Mutating an antibody Fv against an actinomycete cupin domain protein

The target is an (S)-ureidoglycine aminohydrolase cupin domain-containing protein from Actinomycetes.

Target sequence, whose residues carry no prefix: MTDHLLAPNAVLQGADVALADNPLAPEDVVAGSPRSGIVSLAAVGDTEVGVWELGVGVVQDTEVDEAFVVLSGEATVDFADGTPSLELRAGSIGRLAAGARTTWTVRETLRKVYVA

Starting Fv, numbered sequentially along the heavy (H:) and light (L:) chains: VH: QVQLKQSGPGLVQPSQSLSITCTVSGFSLTDARIHWVRQSPGKGLEWLGVIFADGSEIYNTPFTSRLSINKDNSKSQVFFKMNSLQSNDTAIYYCAREEKSERGGLDYWGQGTLVTVSA VL: DILLTQSPVILSVSPGERVSFSCRASQSVTNYLHWYQQRTNGSPRLLIKYASTLVDGIPSRFSGSGSGTDFTLSINSVESEDIADYYCQQSKGLLFTFGAGTKLELK

The predicted pose of the binder on its target:
């Protein structure tokens, strides 16, 4: 309850938020040696607001229901089911459906704010 | 004016290493990705790998175990090293620029370095 | 890997004729398909990016079209300086691939 980094009536600069290591399962790393980081900032109602980062490389994932805003970086998200790919850059606002099987091709370390 | 300049041609003995330096001017290595491509009569143009603006590297699968790409941003230099060369590695080796965040192909190329692996 | 198949292997034409070069991808690359010219003893030169965008400084007789898997480079009136090899390349994936090329020669 006291471990939220973003207090009510306060602000953080998302680019400056320190992230904890988010180890990737080796079987999910398709190319390169990307590193991932994550931190939860606040609970707002039933949702979590946090910051997530993924370095240059190719990573597979299974998604949760989330909306996000990209702060920086460049990546493509491909979907196993043939859904058209997402092209992400600073300012992109996106949505991912729970259970979506994705491949993230990161060309510049991608940092995003998520709500999930 | 963007320019990529490669170290000169090389004669390499079998099983030895190849090293090529690509010196860039007219742009910063922090604003670009540098790709390496080789060309031979038998295989045409073959993409070898890339070093990204942040220094991360991705290699084509057959070369993962024997290729390394590094750079020094302050010297505007990219270093290509490939180990365990054989005769079928004889080719012209190029460095080429991709502008960061463009994905518009390779807009400037080095002059090429002819590498001959002796029998 | 995304395979690019170029055809024909050789195009033989007279000056002033229109020519077209074909490139087919093994899976969709959307518009991340680029065309290069390589003259004898030269490095590749980017002509067309994003399937159809003419690069600054390239003569307007060059044009590109297509998206997805089928792409065409055209020269509407061939000049002698256009004698070269022509390659397509995709940047959809992190691993770039090139076509095998088409040689343009004069009759």
């Amino acid at each position: 309850m006291t471990d939220h980094l973003l207090a009510p009536n306060a602000v953080l600069q998302g680019a400056d938020v320190a992230l904890a290591d988010n180890p990737l399962a080796p079987e999910d790393v398709v190319a390169g040696s990307p590193r991932s980081g994550i931190v939860s900032l606040a609970a707002v109602g039933d949702t979590e607001v946090g910051v997530w980062e993924l370095g240059v490389g190719v990573v597979q994932d299974t998604e949760v229901d989330e909306a996000f805003v990209v702060l920086s970086g460049e990546a493509t998200v491909d979907f196993a089911d043939g859904t058209p790919s997402l092209e992400l850059r600073a300012g992109s606002i996106g949505r991912l459906a729970a259970g979506a099987r994705t491949t993230w091709t990161v060309r510049e370390t991608l940092r995003k704010v998520y709500v999930a | 004016q963007v320019q990529l300049k490669q170290s000169g041609p090389g004669l390499v003995q079998p099983s030895q290493s190849l090293s090529i330096t690509c010196t860039v001017s007219g742009f910063s290595l922090t604003d670009a990705r540098i790709h390496w491509v080789r060309q031979s009569p038998g295989k045409g143009l073959e993409w070898l790998g890339v070093i990204f603006a942040d220094g991360s590297e991705i290699y084509n699968t057959p070369f993962t175990s024997r290729l390394s790409i590094n750079k020094d941003n302050s010297k505007s230099q990219v270093f290509f090293k490939m180990n365990s060369l054989q005769s079928n590695d004889t080719a012209i080796y190029y460095c080429a620029r991709e502008e960061k965040s463009e994905r518009g192909g390779l807009d400037y190329w080095g002059q090429g370095t002819l590498v001959t692996v002796s029998a | 890997d995304i395979l690019l198949t170029q055809s024909p292997v050789i195009l033989s034409v007279s000056p002033g004729e229109r020519v077209s070069f074909s490139c087919r991808a093994s899976q969709s690359v959307t518009n991340y398909l680029h065309w290069y010219q390589q003259r004898t003893n030269g490095s590749p030169r980017l002509l067309i990016k994003y399937a159809s965008t003419l690069v600054d400084g390239i003569p307007s007789r060059f044009s590109g079209s297509g998206s997805g898997t089928d792409f065409t480079l055209s020269i509407n009136s061939v000049e002698s300086e256009d004698i070269a090899d022509y390659y397509c390349q995709q940047s959809k994936g992190l691993l770039f691939t090139f076509g095998a090329g088409t040689k343009l020669e004069l009759k």

Every structure and binding outcome here is computed, and none has been measured.

Trial 1 introduces H:K100→R/L:K92→R, and the result is a better predicted binder than the starting Fv. In CDR-H3, the lysine at H:100 only rests against target E108, whereas arginine keeps that contact and adds a salt bridge. In CDR-L3, arginine preserves the salt bridge from L:92 to D78 and also hydrogen bonds to S85. The broad guanidinium group plausibly reaches more partners than a lysine amine can, though the gain cannot be assigned to either site alone. The double mutant becomes the working design.

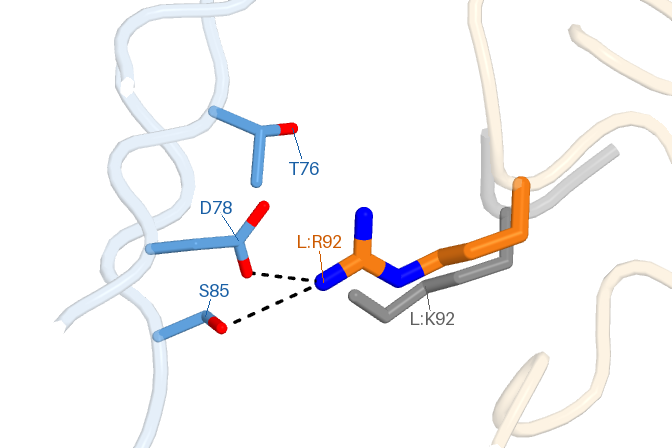
L:K92→R is shown with the old side chain in gray, the new one in orange, and target T76, D78 and S85 in blue. Each close-up shows one of several predicted models, with close polar atoms joined by dashes; a bond that most other predictions lack is treated as absent in the text.

In trial 2, H:R100→W/H:S101→V is predicted to impair binding severely. Beforehand, H:R100 pairs with E108 and H:S101 lies by E74 and E108. The mutant cannot be placed reliably on the target, so its contacts are unknown. Presenting hydrophobic side chains to these carboxylates while giving up a salt bridge is a likely cause. Both mutations are dropped.

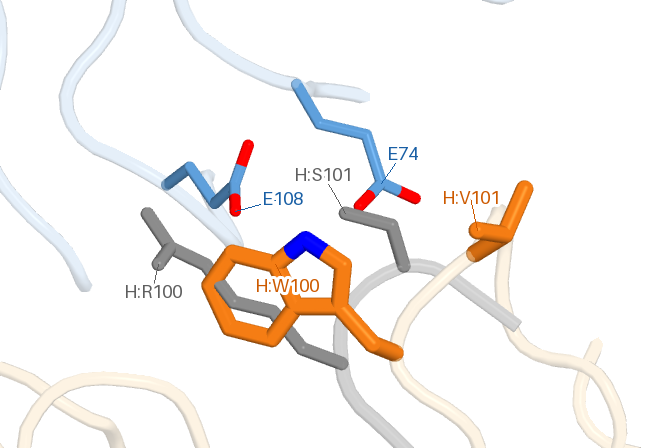
H:R100→W/H:S101→V is shown with target E74 and E108.

Trial 3 tests L:L94→G, which is predicted to be beneficial. The CDR-L3 leucine lies against G57, V58 and T105, while glycine only grazes V58 and T105. Losing contact does not by itself explain a gain. Leucine may crowd these strands, or glycine may let the loop settle more comfortably. L:G94 joins the working design.

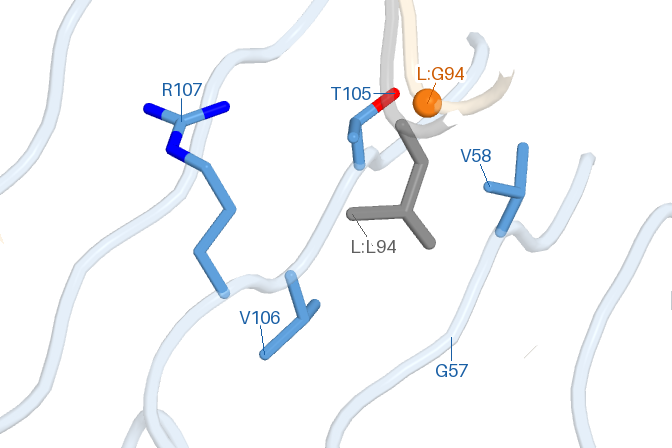
L:L94→G appears with target G57, V58, T105, V106 and R107.

With H:R33→N/H:I58→Y in trial 4, the Fv is much less likely to bind, by the model. H:R33 in CDR-H1 forms salt bridges with E74 and E108, despite the nearby positive charge of R107, and H:I58 in CDR-H2 sits against G57. No dependable pose emerges for the mutant. Asparagine cannot supply the charge and tyrosine may be too bulky, so either could be responsible. The working design is unchanged.

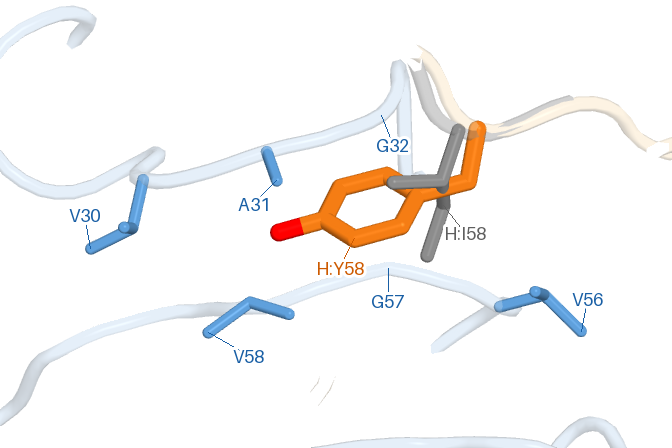
H:I58→Y is laid onto the earlier design's pose, with target V30, A31, G32, V56, G57 and V58.

Trial 5, H:E57→W/L:L95→S, gives a far poorer predicted binder and is set aside. Both original residues are peripheral, with H:E57 brushing G32 and S33 and L:L95 brushing A31. The model finds no convincing arrangement for the new complex, and such faint contacts do not explain why. One or both residues may matter for the shape of their own loops.

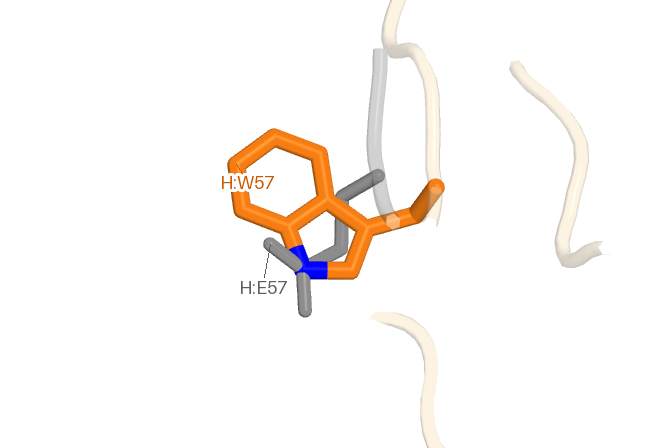
H:E57→W is shown with no target residue near enough to be drawn.

Trial 6 makes the single mutation H:I58→F, predicted to be strongly deleterious. Isoleucine fits against G57, and with phenylalanine the binding mode becomes uncertain. Since a target glycine offers essentially bare backbone, there may be no recess to take a ring. That reading also fits the tyrosine in trial 4, and here an aromatic residue does the damage unaided. H:I58 stays.

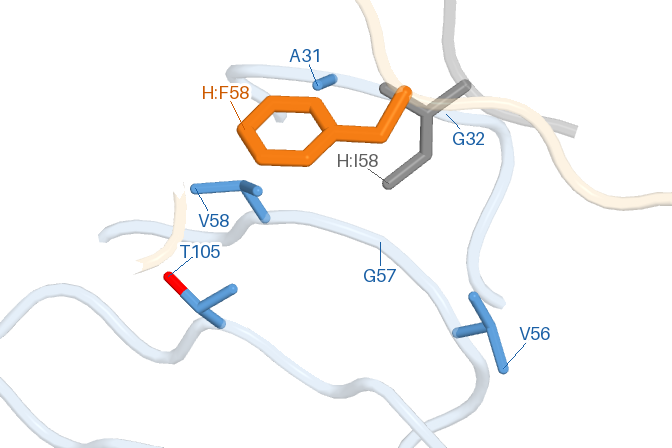
H:I58→F is drawn with target A31, G32, V56, G57, V58 and T105.

In trial 7, H:D54→P/H:E57→I is predicted to impair binding. In CDR-H2, H:D54 lightly touches V56 and T109, and H:E57 skims G32 and S33. After mutation the pose shifts, bringing proline against E108 and isoleucine just within reach of V56. H:S56 gains a hydrogen bond to the R107 backbone, and H:R103 gains contact with T76 and a salt bridge to D78. However, H:R33 and H:R100 both lose their salt bridges to E108, and H:F52 leaves V56. The losses seem to outweigh the gains, and the pair is not kept.

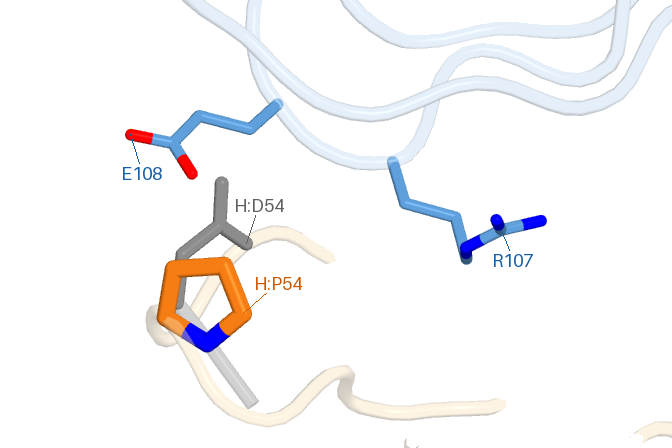
H:D54→P is shown with target R107 and E108, with the old binder laid onto the new pose.

Trial 8 tries H:S101→N, which is predicted to be roughly neutral. In the working design this serine makes only glancing contact with E74 and E108. Asparagine finds no lasting partner, and the salt bridge from H:R33 to E108 disappears at little apparent cost. Serine remains in place.

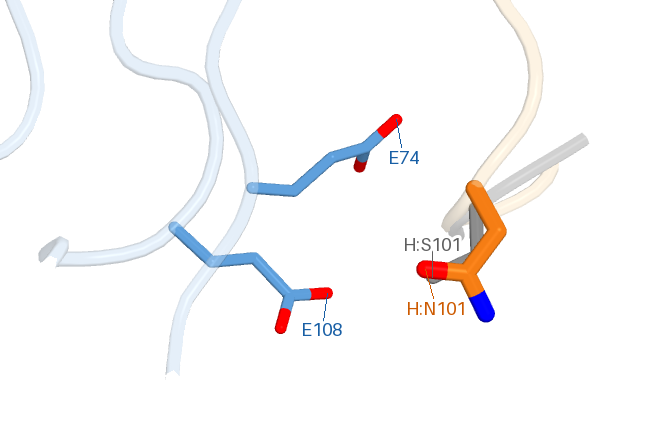
H:S101→N appears with target E74 and E108.

Trial 9 changes the same residue, H:S101→G, and is predicted to improve binding. Glycine touches E74 and E108 as lightly as serine does. Elsewhere, L:Y32 in CDR-L1 gains a hydrogen bond to E87, and H:R33 again loses its bridge to E108. With the local contacts so similar, the benefit may come from backbone freedom in CDR-H3 that lets the rest of the interface adjust. H:G101 is carried forward.

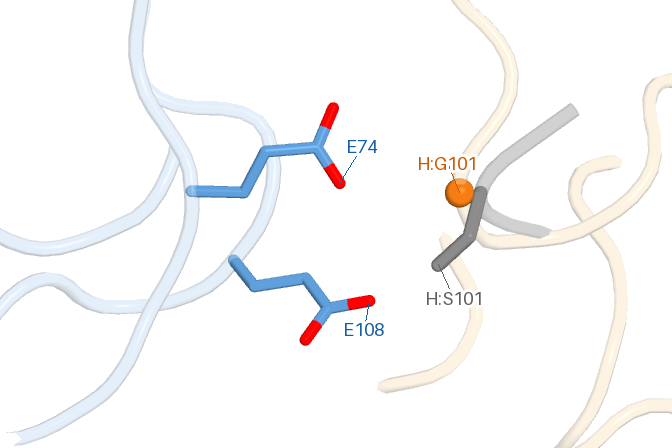
H:S101→G is drawn with target E74 and E108.

Trial 10 combines H:R33→H/L:R92→Y and yields a much poorer predicted binder. H:R33 bridges to E74 and lies along R107, whereas histidine scarcely reaches R107. Tyrosine at L:92 rests on D78 and hydrogen bonds to both D78 and S85, but cannot form the arginine's salt bridge. A new ion pair between H:E98 and R107 does not compensate. This suggests that positive charge matters at one or both sites, and both arginines are retained.

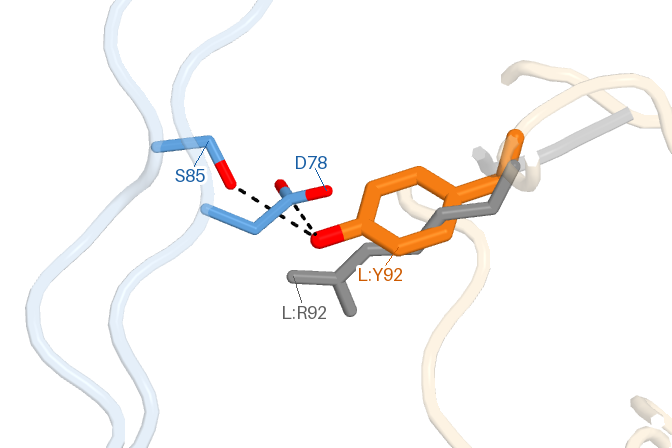
L:R92→Y is shown with target D78 and S85.

After H:G101→E in trial 11, the Fv is far less likely to bind, by the model. Glycine sits at the edge of E74 and E108, and glutamate makes no stable contact with the target. Repulsion from those acids is a reasonable inference, since uncharged asparagine also lacks a partner here yet performs about as well as serine. The working design keeps glycine.

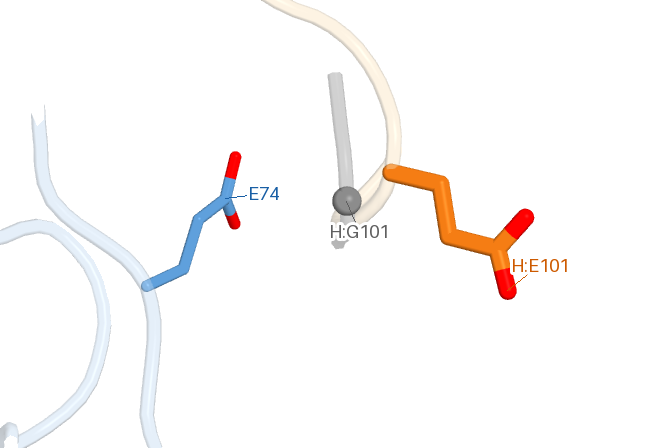
H:G101→E appears with target E74.

Trial 12 tests L:G93→R, and the predicted effect is strongly deleterious. Glycine only brushes V58 and T105, while arginine lies against D78 and forms a salt bridge with it. H:R33 regains its bridge to E108, and L:Y32 loses its hydrogen bond to E87. These contacts do not account for so large a drop. Perhaps CDR-L3 needs glycine's backbone geometry here, or the new arginine competes with L:R92 for D78. The mutation is discarded.

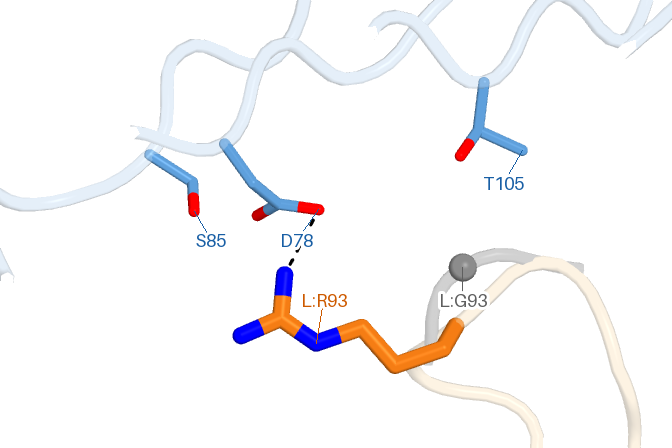
L:G93→R is drawn with target D78, S85 and T105.

In trial 13, L:Y32→F/L:L95→E is predicted to impair binding greatly. Without the hydroxyl, L:32 loses its hydrogen bond to E87 and hardly touches it. Glutamate at L:95 gives up the leucine's faint contact with A31 and finds no other. H:R33 recovers its bridge to E108 but no longer rests on R107. The lost hydrogen bond may contribute, although this trial and trial 5 both put a polar residue at L:95, and neither isolates that change. Neither mutation is adopted.

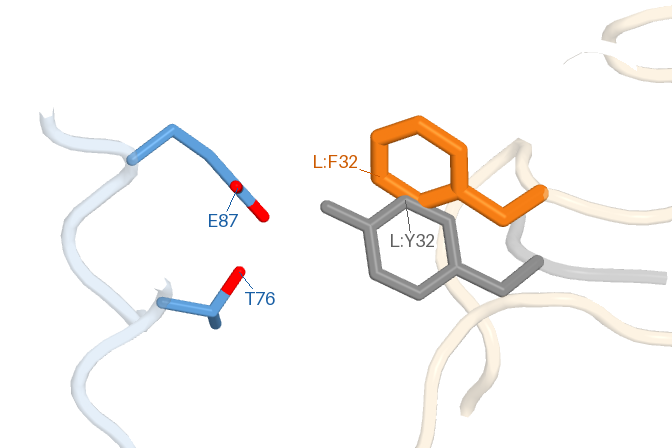
L:Y32→F is shown with target T76 and E87.

Trial 14 brings in H:D54→E/L:G94→A, producing a better predicted binder. Aspartate at H:54 only just reaches V56 and T109. Glutamate, longer by a methylene, settles against both and hydrogen bonds to the side chain and backbone of T109. Alanine at L:94 adds a light touch on V58 to the one glycine makes on T105. H:R33 regains its bridge to E108, while L:Y32 loses its bond to E87, so that bond appears dispensable here. The glutamate's reach is the most visible explanation, but the two mutations are not tested separately. Both enter the working design.

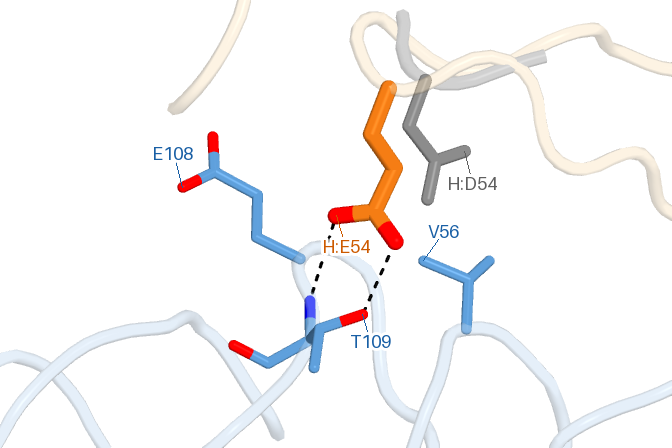
H:D54→E appears with target V56, E108 and T109.

With H:F52→Y/L:R92→D in trial 15, binding becomes much less likely, by the model. Tyrosine at H:52 in CDR-H2 lies against V56 and R107 just as phenylalanine does. Aspartate at L:92 loses the arginine's links to D78 and S85 and holds on to nothing. Charge reversal near D78 is the likelier cause, though a cost from the added hydroxyl cannot be excluded. The working design stands.

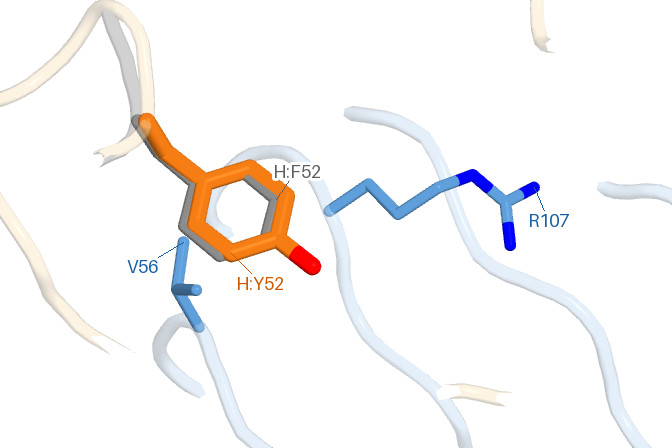
H:F52→Y is drawn with target V56 and R107.

Trial 16 makes H:E54→R/H:R100→F, a pair predicted to be highly deleterious. It replaces the glutamate that hydrogen bonds to T109 and the arginine that pairs with E108, and the resulting complex is too uncertain for contacts to be read. As in trial 2, an aromatic residue at H:100 cannot answer the charge of E108, but again a second mutation may share the blame. Both are rejected.

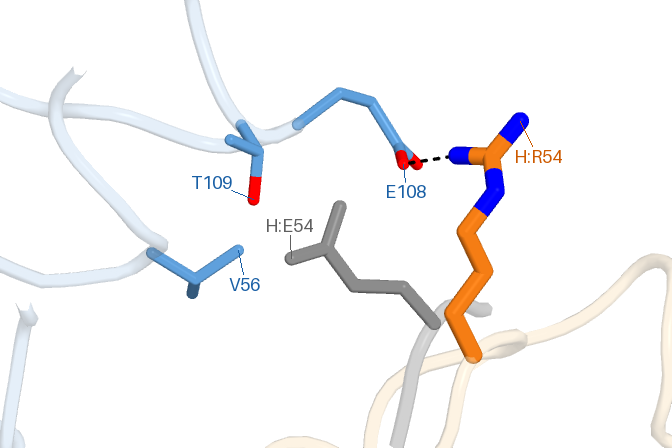
H:E54→R is shown with target V56, E108 and T109.

The best design overall is the one from trial 14. It carries H:D54→E/H:K100→R/H:S101→G/L:K92→R/L:L94→A relative to the start, is a far better predicted binder, and has a confidently modelled interface.

Final Fv: VH: QVQLKQSGPGLVQPSQSLSITCTVSGFSLTDARIHWVRQSPGKGLEWLGVIFAEGSEIYNTPFTSRLSINKDNSKSQVFFKMNSLQSNDTAIYYCAREERGERGGLDYWGQGTLVTVSA VL: DILLTQSPVILSVSPGERVSFSCRASQSVTNYLHWYQQRTNGSPRLLIKYASTLVDGIPSRFSGSGSGTDFTLSINSVESEDIADYYCQQSRGALFTFGAGTKLELK

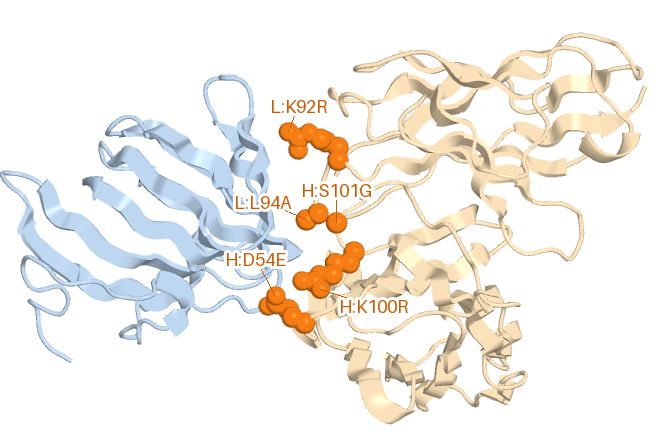
The whole final complex is shown with the target in pale blue, the binder in pale orange, and side chains that differ from the start as orange spheres.

The predictions favor arginines facing this target's acidic residues: H:R33 at E74 and E108, H:R100 at E108, and L:R92 at D78 with a hydrogen bond to S85. H:R103, which is never varied, adds a salt bridge to E87 and a hydrogen bond to T76. Beside these charges, the modelled interface uses an aromatic H:F52 against V56 and R107, a small H:S56 on V56, an aliphatic H:I58 on G57, and a glutamate at H:54 long enough to hydrogen bond to T109. Small residues are preferred where the loops only skim the surface, namely glycine at H:101 and L:93 and glycine or alanine at L:94.

The predictions argue against a ring at H:58, an acid at H:101 and an extra arginine at L:93, even though that arginine makes a salt bridge. On the weaker evidence of paired mutations, they also disfavor removing the positive charge at H:33, H:100 or L:92, making H:57 hydrophobic, or making L:95 polar.